# Nanobody replacements at a helical surface of a sigma-70 family factor

Target, a sigma-70 family RNA polymerase sigma factor from Bryobacterales (possibly one domain of it): MTTDFQSFYQQHSQTVFRTALRVTGNPADAEDVLQTVFMRLLKSDQRDNPRFAAEAYLRRAATNASIDIIRRRNSQNETSLELGRERAGPESTAFLKQRLREALSKIPPQDAELFCLKHLEGLSYEELSEQFGIERGTVASRLHRIRHTLQFEIAK

Starting nanobody (VHH), the binder: QVQLVESGGGLVQAGGSLRLSCAVSGRTLRIVMSGWFRQAPGKEREFVATIFRRGGGTLYADSVKGRFTISRDTAKNMVFLQMNSLKIEDTALYYCAVFVIEYDDDDYSPTIKFYWGQGTQVTVSS

Structure prediction before any mutation:
């Protein structure tokens, strides 16, 4: 470890935890993401790369890990009958957030990632273009289609 | 206030063993990661071992891997470091440290805070 692990964790753990909490809506799941992301990074050489952008890497890793948990959790909920009528009333903030998480679990993970990075984490089209290695116009057109798909899924 | 108290240090001959303990006390705590660090005279503090709350995932510095074992008792908020096959180079002040998630009563976003103990001296003689 070329950098003191404690200092690195202290500097960046809040970002990972906060991102995970926004996507999953569940503190226990956010802890799991925090552990998964940091264990993965510490086993890799990524921090030794002079081009390493720790915050960007960690935010993306946290988003991806969070999407995986949402997909697993919603698959479990779809097999349980006791959860079918436990939603908050229509149009409440809690209800809409849960509908969004359900919708995100039903689209390709790569699309869910792009949506979350743009609309939950606030990345710009330029930042997304750089991180995904695609043109800004392609980012914009993909996000347009993704938003349309999610609106359809939420309205069901 | 979070307080950490290390114990179990002392003088031991090379090849011997020691077990360090760290008691963490304070208000309702959600400790997400615990660790041990050490500082030898004239040197910077260095990482020794860490353990995560969930799943018991651990990491070790190369210099102690295979000789030291970190463990915890989550119910009692205790962290342990079993040190075997001690070498003169292991002589240092050993610190316990924790990262804690703190939630506000007002539904503010939770924060992660870091705390150190006072340290316990380990001295390995030939």
């Amino acid at each position: 470890m070329t950098t003191d692990f404690q200092s690195f964790y202290q500097q960046h753990s809040q970002t990972v935890f906060r991102t995970a909490l926004r996507v999953t809506g569940n503190p226990a799941d956010a802890e799991d993401v925090l552990q998964t992301v940091f264990m993965r990074l510490l086993k890799s050489d990524q921090r030794d790369n002079p081009r390493f952008a720790a915050e960007a890497y960690l935010r993306r890793a946290a988003t991806n890990a969070s999407i995986d948990i949402i997909r697993r959790r919603n698959s479990q909920n779809e097999t349980s009958l006791e959860l079918g009528r436990e939603r908050a009333g229509p149009e409440s903030t809690a209800f809409l957030k849960q509908r969004l998480r359900e919708a995100l679990s039903k689209i390709p993970p790569q699309d869910a990632e792009l949506f979350c990075l743009k609309h939950l984490e606030g990345l710009s089209y330029e930042e997304l273009s750089e991180q995904f290695g695609i043109e800004r116009g392609t980012v914009a057109s993909r996000l347009h289609r993704i938003r349309h798909t999610l609106q359809f899924e939420i309205a069901k | 206030q979070v307080q950490l108290v290390e114990s179990g240090g002392g003088l031991v001959q090379a090849g011997g063993s020691l077990r360090l303990s760290c008691a963490v006390s304070g208000r309702t705590l959600r400790i997400v990661m615990s660790g041990w660090f050490r500082q030898a005279p004239g040197k910077e503090r260095e990482f020794v071992a860490t353990i995560f709350r969930r799943g018991g995932g651990t990491l070790y510095a190369d210099s102690v891997k295979g000789r030291f074992t970190i463990s915890r008792d989550t119910a009692k908020n205790m962290v342990f470091l079993q040190m075997n096959s001690l070498k003169i180079e292991d002589t240092a002040l050993y610190y316990c440290a924790v990262f804690v998630i703190e939630y506000d009563d007002d539904d503010y976003s939770p924060t992660i805070k870091f705390y150190w103990g006072q340290g316990t001296q380990v001295t390995v003689s030939s």

## The site

The site lay on helices near the target's N terminus. It included hydrophobic residues (F5, Y9, F17, L21, M39, L42), several glutamines, the basic R18 and the acidic E31 and D32. Numbering is sequential along each chain and follows no antibody scheme.

Every structure and binding outcome described here was computed, and none was measured. Each design made two replacements in the nanobody and was compared with the working design, the best obtained up to that point.

## The target's first helix and acidic patch

The first design combined M33I in CDR1 with R54N in CDR2. M33 had rested on target F5 and Y9, while R54 had formed a salt bridge with target D32 and a backbone hydrogen bond with Q35. The pair was predicted to be deleterious and was dropped. No reliable binding pose emerged. Asparagine cannot preserve a salt bridge, although the shorter, branched isoleucine may also have contributed.

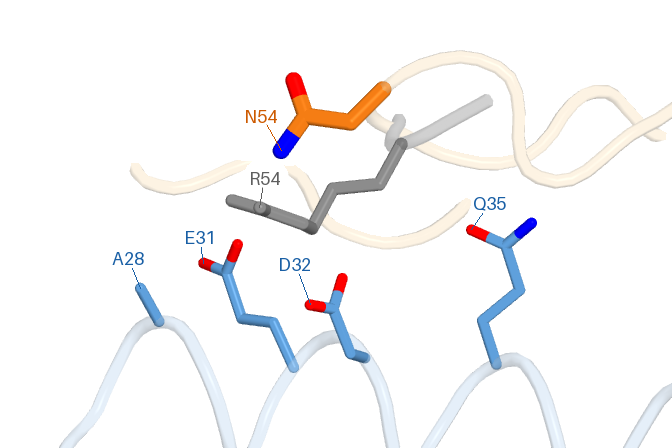
R54N overlaid on the earlier pose near target A28, E31, D32 and Q35, with the old side chain gray, the new one orange and target residues blue. Throughout, dashed lines are the polar contacts of just the one model drawn; the discussion ignores those that don't recur across predictions.

R30K and F114Y were introduced next. R30 had paired with target E31, and F114, in CDR3, had lain against target Q6 and Q10. The change was predicted to be neutral, so the starting sequence remained the working design. K30 only grazed E31, whereas Y114 kept both contacts and added a hydrogen bond to Q6. A gain and a loss may have cancelled.

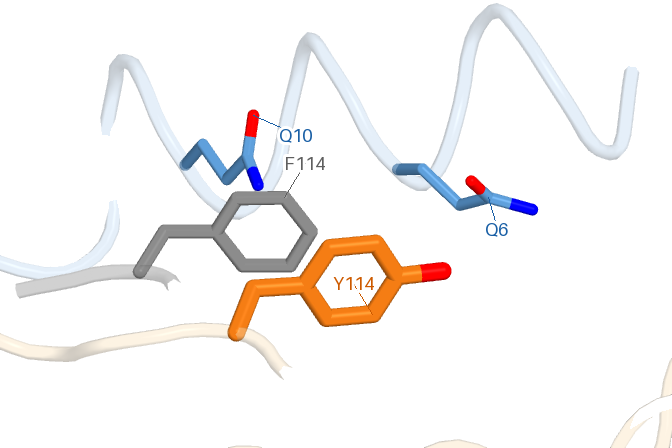
F114Y beside target Q6 and Q10.

M33R altered the residue resting on target F5 and Y9, and T111S a CDR3 residue that only brushed target Q14. This design was predicted to stabilize the complex and became the working design. R33 retained the aromatic contacts and hydrogen-bonded to Q6, while S111 stayed peripheral and binder P110 lost a backbone hydrogen bond to Q14. Arginine's long stem and polar tip plausibly suited this mixed surface, though its effect was not isolated.

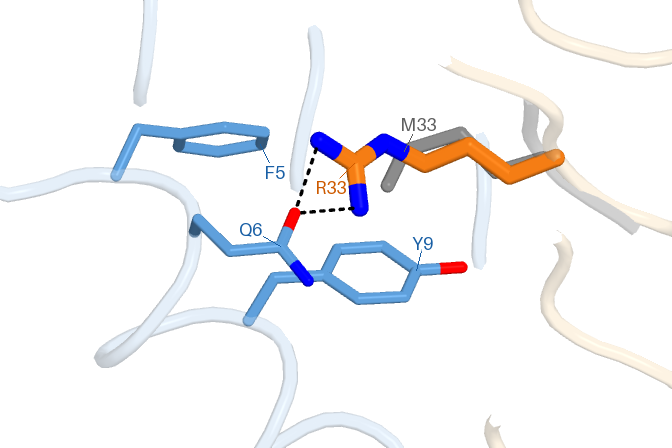
M33R with target F5, Q6 and Y9.

## The surface around target Q14 and F17

Y103T and I112V both shortened CDR3 side chains. Y103 had made marginal contact with target P27; I112 had packed against target S13 and F17 and formed a backbone hydrogen bond with Q14. The design was predicted to be strongly deleterious and was discarded. Its placement on the target was uncertain, but I112 had been the more engaged residue, and valine may have filled its space poorly.

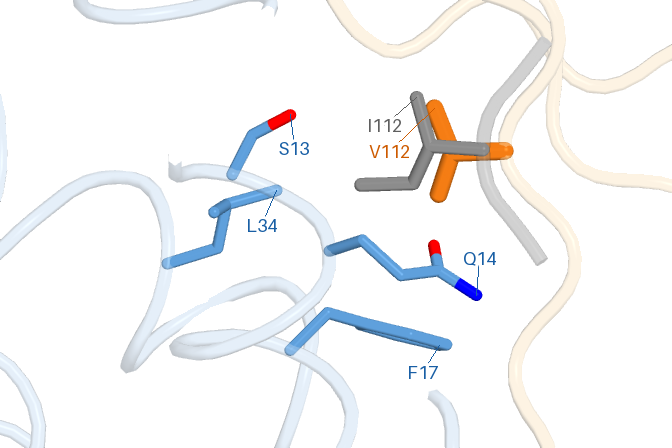
I112V overlaid on the earlier pose among target S13, Q14, F17 and L34.

Another design placed leucine at two positions, through R53L and P110L. R53 had formed a salt bridge with target E31, and P110 had sat against target F17 and L21. The replacements were predicted to destabilize the complex and were not kept. No dependable pose was obtained. Losing a positive charge beside the acidic patch was one plausible cause, and the share due to L110 remained unknown.

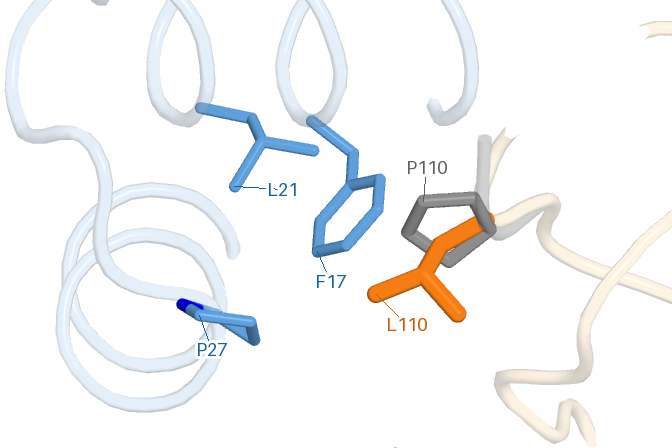
P110L near target F17, L21 and P27.

I31K and S111R added positive charges at the margins, where binder I31 had lightly touched target E31 and S111 had skimmed target Q14 and R18. The pair was predicted to be highly deleterious and was set aside, with no well-defined pose. R111 may have been repelled by target R18, or K31 may have disturbed CDR1; the sparse original contacts did not settle the matter.

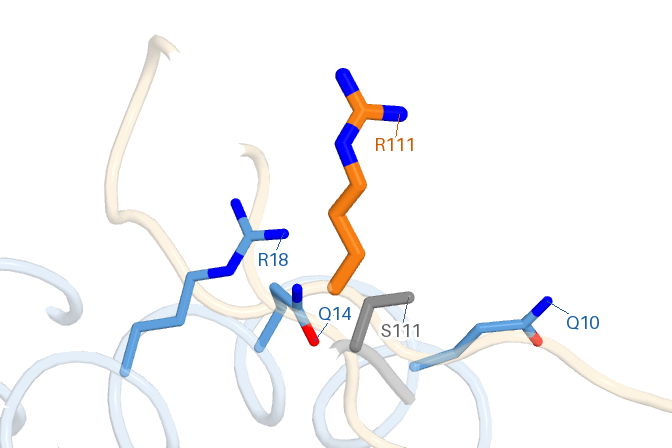
S111R overlaid on the earlier pose near target Q10, Q14 and R18.

## Packing around target Y9 and F17

R33W and F99Y changed two residues that both lay on target Y9. R33 had also contacted target F5 and Q6, and F99 had contacted Q6 and Q10. This design was predicted to destabilize the complex severely and was rejected. The nanobody could not be placed with confidence. Tryptophan's rigid bulk and tyrosine's added hydroxyl may have crowded a closely fitted region.

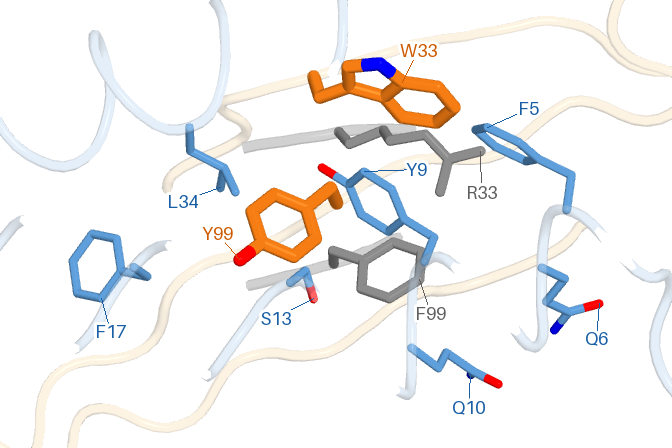
R33W and F99Y with target residues including F5, Q6, Y9 and Q10.

I101G was paired with S111Y. I101 had packed against target F17, while S111 had been only loosely associated with target Q14 and R18. The combination was predicted to be strongly deleterious and was not retained. No trustworthy pose was found. Glycine removes the side chain and frees the backbone, so lost packing on F17 and a looser CDR3 offered a likely explanation.

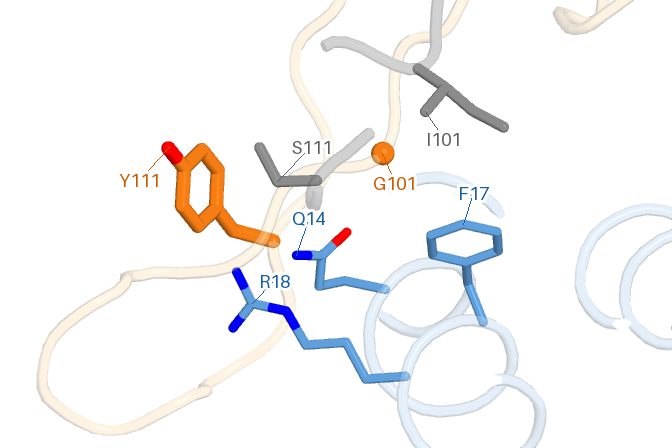
I101G and S111Y overlaid on the earlier pose near target Q14, F17 and R18.

R54K and I112R followed. R54 had engaged target D32 and Q35, and I112 had occupied the surface formed by target S13, Q14 and F17. Together they were predicted to destabilize the complex greatly, leaving the working design unchanged. The pose was again unresolved. A long, charged residue probably suited the F17 surface poorly, and lysine, despite its charge, may not have reproduced arginine's hydrogen-bonding geometry.

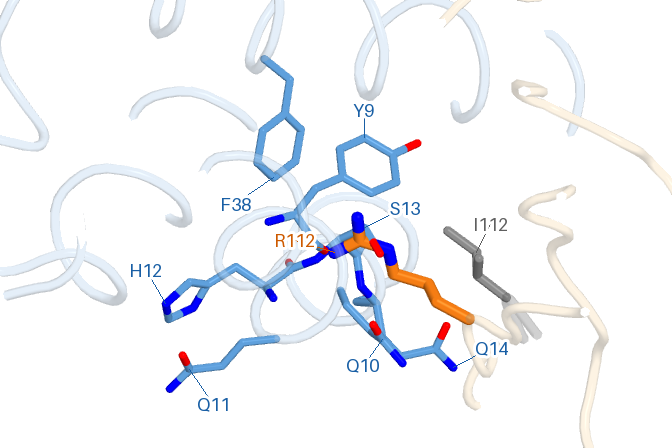
I112R overlaid on the earlier pose among target residues including Y9, Q10, S13 and Q14.

S109H altered a residue at the fringe of target R18, and I112L exchanged the isoleucine on target S13 and F17 for its isomer. The design was predicted to be markedly deleterious, gave no credible pose and was dropped. Valine, arginine and leucine at 112 had now all accompanied large losses. This suggested a need for isoleucine's particular shape, although a second replacement was present each time.

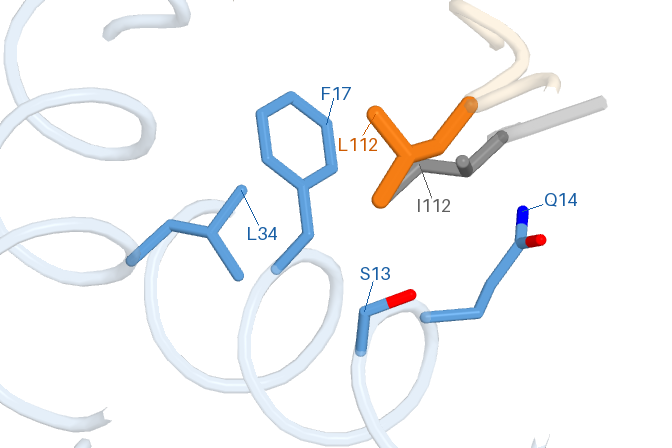
I112L with target S13, Q14, F17 and L34.

## The flanks and center of the site

G57A in CDR2 was combined with S109E in CDR3. G57 had scarcely reached target M39, and S109 had scarcely reached target R18. These replacements were predicted to be beneficial and entered the working design. A57 packed on M39, and E109 formed a salt bridge with R18. Binder R54 also gained hydrogen bonds to target T36 and the D32 backbone, while R33 lost contact with target F5. Each replacement seemed to complement its neighbor, methyl against methionine and acid against base, but their contributions could not be separated.

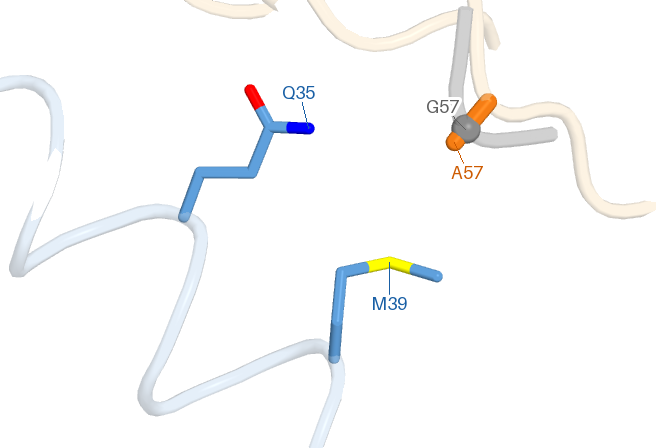
G57A beside target Q35 and M39.

R30T and F99V replaced the arginine paired with target E31 and the phenylalanine covering target Q6, Y9 and Q10. The design was predicted to destabilize the complex severely and was not carried forward. No convincing pose remained. Because weakening the R30 salt bridge had been tolerated earlier, loss of the aromatic ring seemed the likelier cause, although threonine also removed the charge.

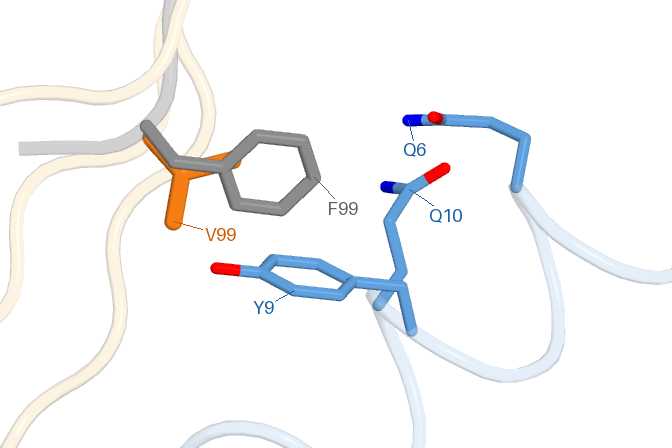
F99V overlaid on the earlier pose near target Q6, Y9 and Q10.

V32I and P110Y each enlarged a side chain. Binder V32 had touched target E31 and L34; P110 had packed on target F17 and L21, with a backbone hydrogen bond to R18. The pair was predicted to stabilize the complex and became the working design. I32 stayed against E31, and Y110 spanned F17 and P27. Binder D107 gained a salt bridge with R18, while Y103 lost contacts with target P27 and E31. The tyrosine ring may have suited this nonpolar patch better than proline or leucine, though I32 could share the credit.

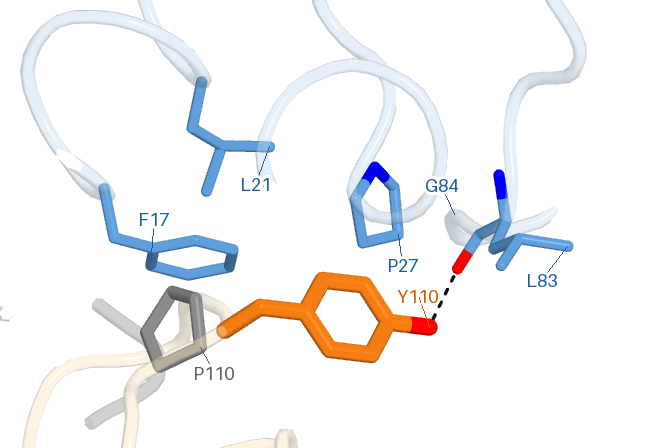
P110Y with target residues including F17, L21 and P27.

L59F and S111F introduced two phenylalanines. L59 had contacted target T2, F5 and L42, and S111 had lightly touched target Q14, F17 and R18. The replacements were predicted to be neutral and were not adopted. F59 lay against target M1, M39 and L42, F111 remained marginal, and the salt bridge from binder D107 disappeared. The added bulk apparently traded contacts without net gain, and its tolerance at 111 argued against size alone explaining the earlier losses there.

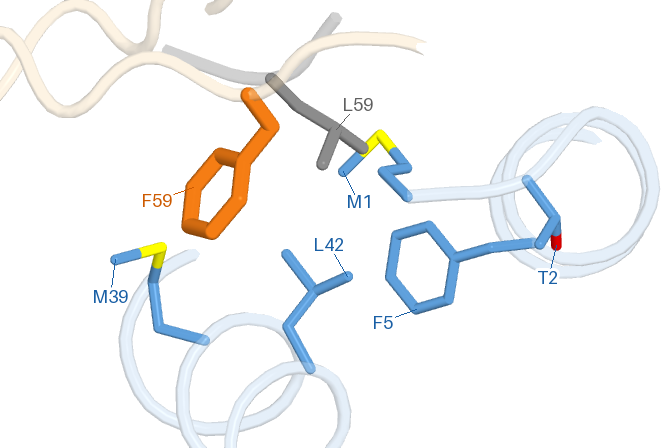
L59F among target M1, T2, F5, M39 and L42.

I101L was made together with D105E. I101 had packed on target F17 and E31, whereas D105 had no persistent target contact. This design was predicted to be neutral, and the working design stood. L101 kept F17 but not E31, and E105 remained unengaged. Binder Y110 gained contacts with target Q14 and L21 as the binder's hold on R18 loosened. Unlike glycine, leucine seemed to preserve enough hydrophobic packing.

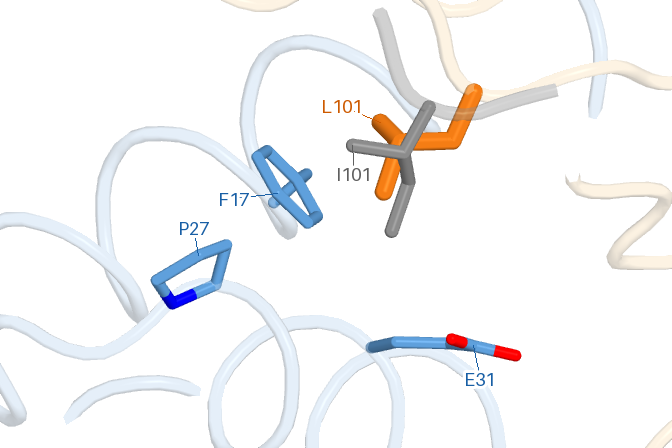
I101L near target F17, P27 and E31.

## The complete interface

The best design carried V32I, M33R, G57A, S109E, P110Y and T111S. It was predicted to bind far better than the starting nanobody, although the modelled interface was only moderately confident.

Its sequence was: QVQLVESGGGLVQAGGSLRLSCAVSGRTLRIIRSGWFRQAPGKEREFVATIFRRGGATLYADSVKGRFTISRDTAKNMVFLQMNSLKIEDTALYYCAVFVIEYDDDDYEYSIKFYWGQGTQVTVSS

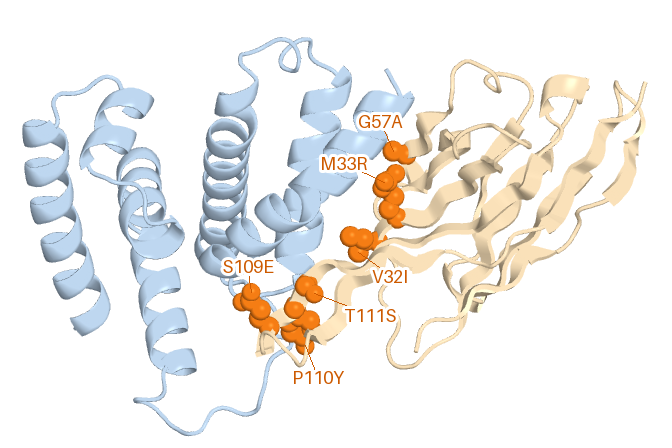
The final complex, with the target pale blue, the binder pale orange and side chains that differ from the start shown as orange spheres.

The predictions favored a hydrophobic center in the binder: phenylalanine at 99 against target Y9 and Q10, and isoleucine at 112, isoleucine or leucine at 101 and tyrosine at 110 around target F17. Binder F52, A57 and L59 covered the patch formed by target F5, M39 and L42, and R33 combined packing on Y9 with a hydrogen bond to Q6. Around this center, they favored complementary charges, with binder R30, R53 and R54 facing target E31 and D32, and binder D107 and E109 facing R18.

The predictions argued against replacing F99, I112, R53 or R54, removing the side chain at 101, putting isoleucine or tryptophan at 33, or adding positive charge near target R18. Because every replacement was made in a pair, these preferences remain inferences.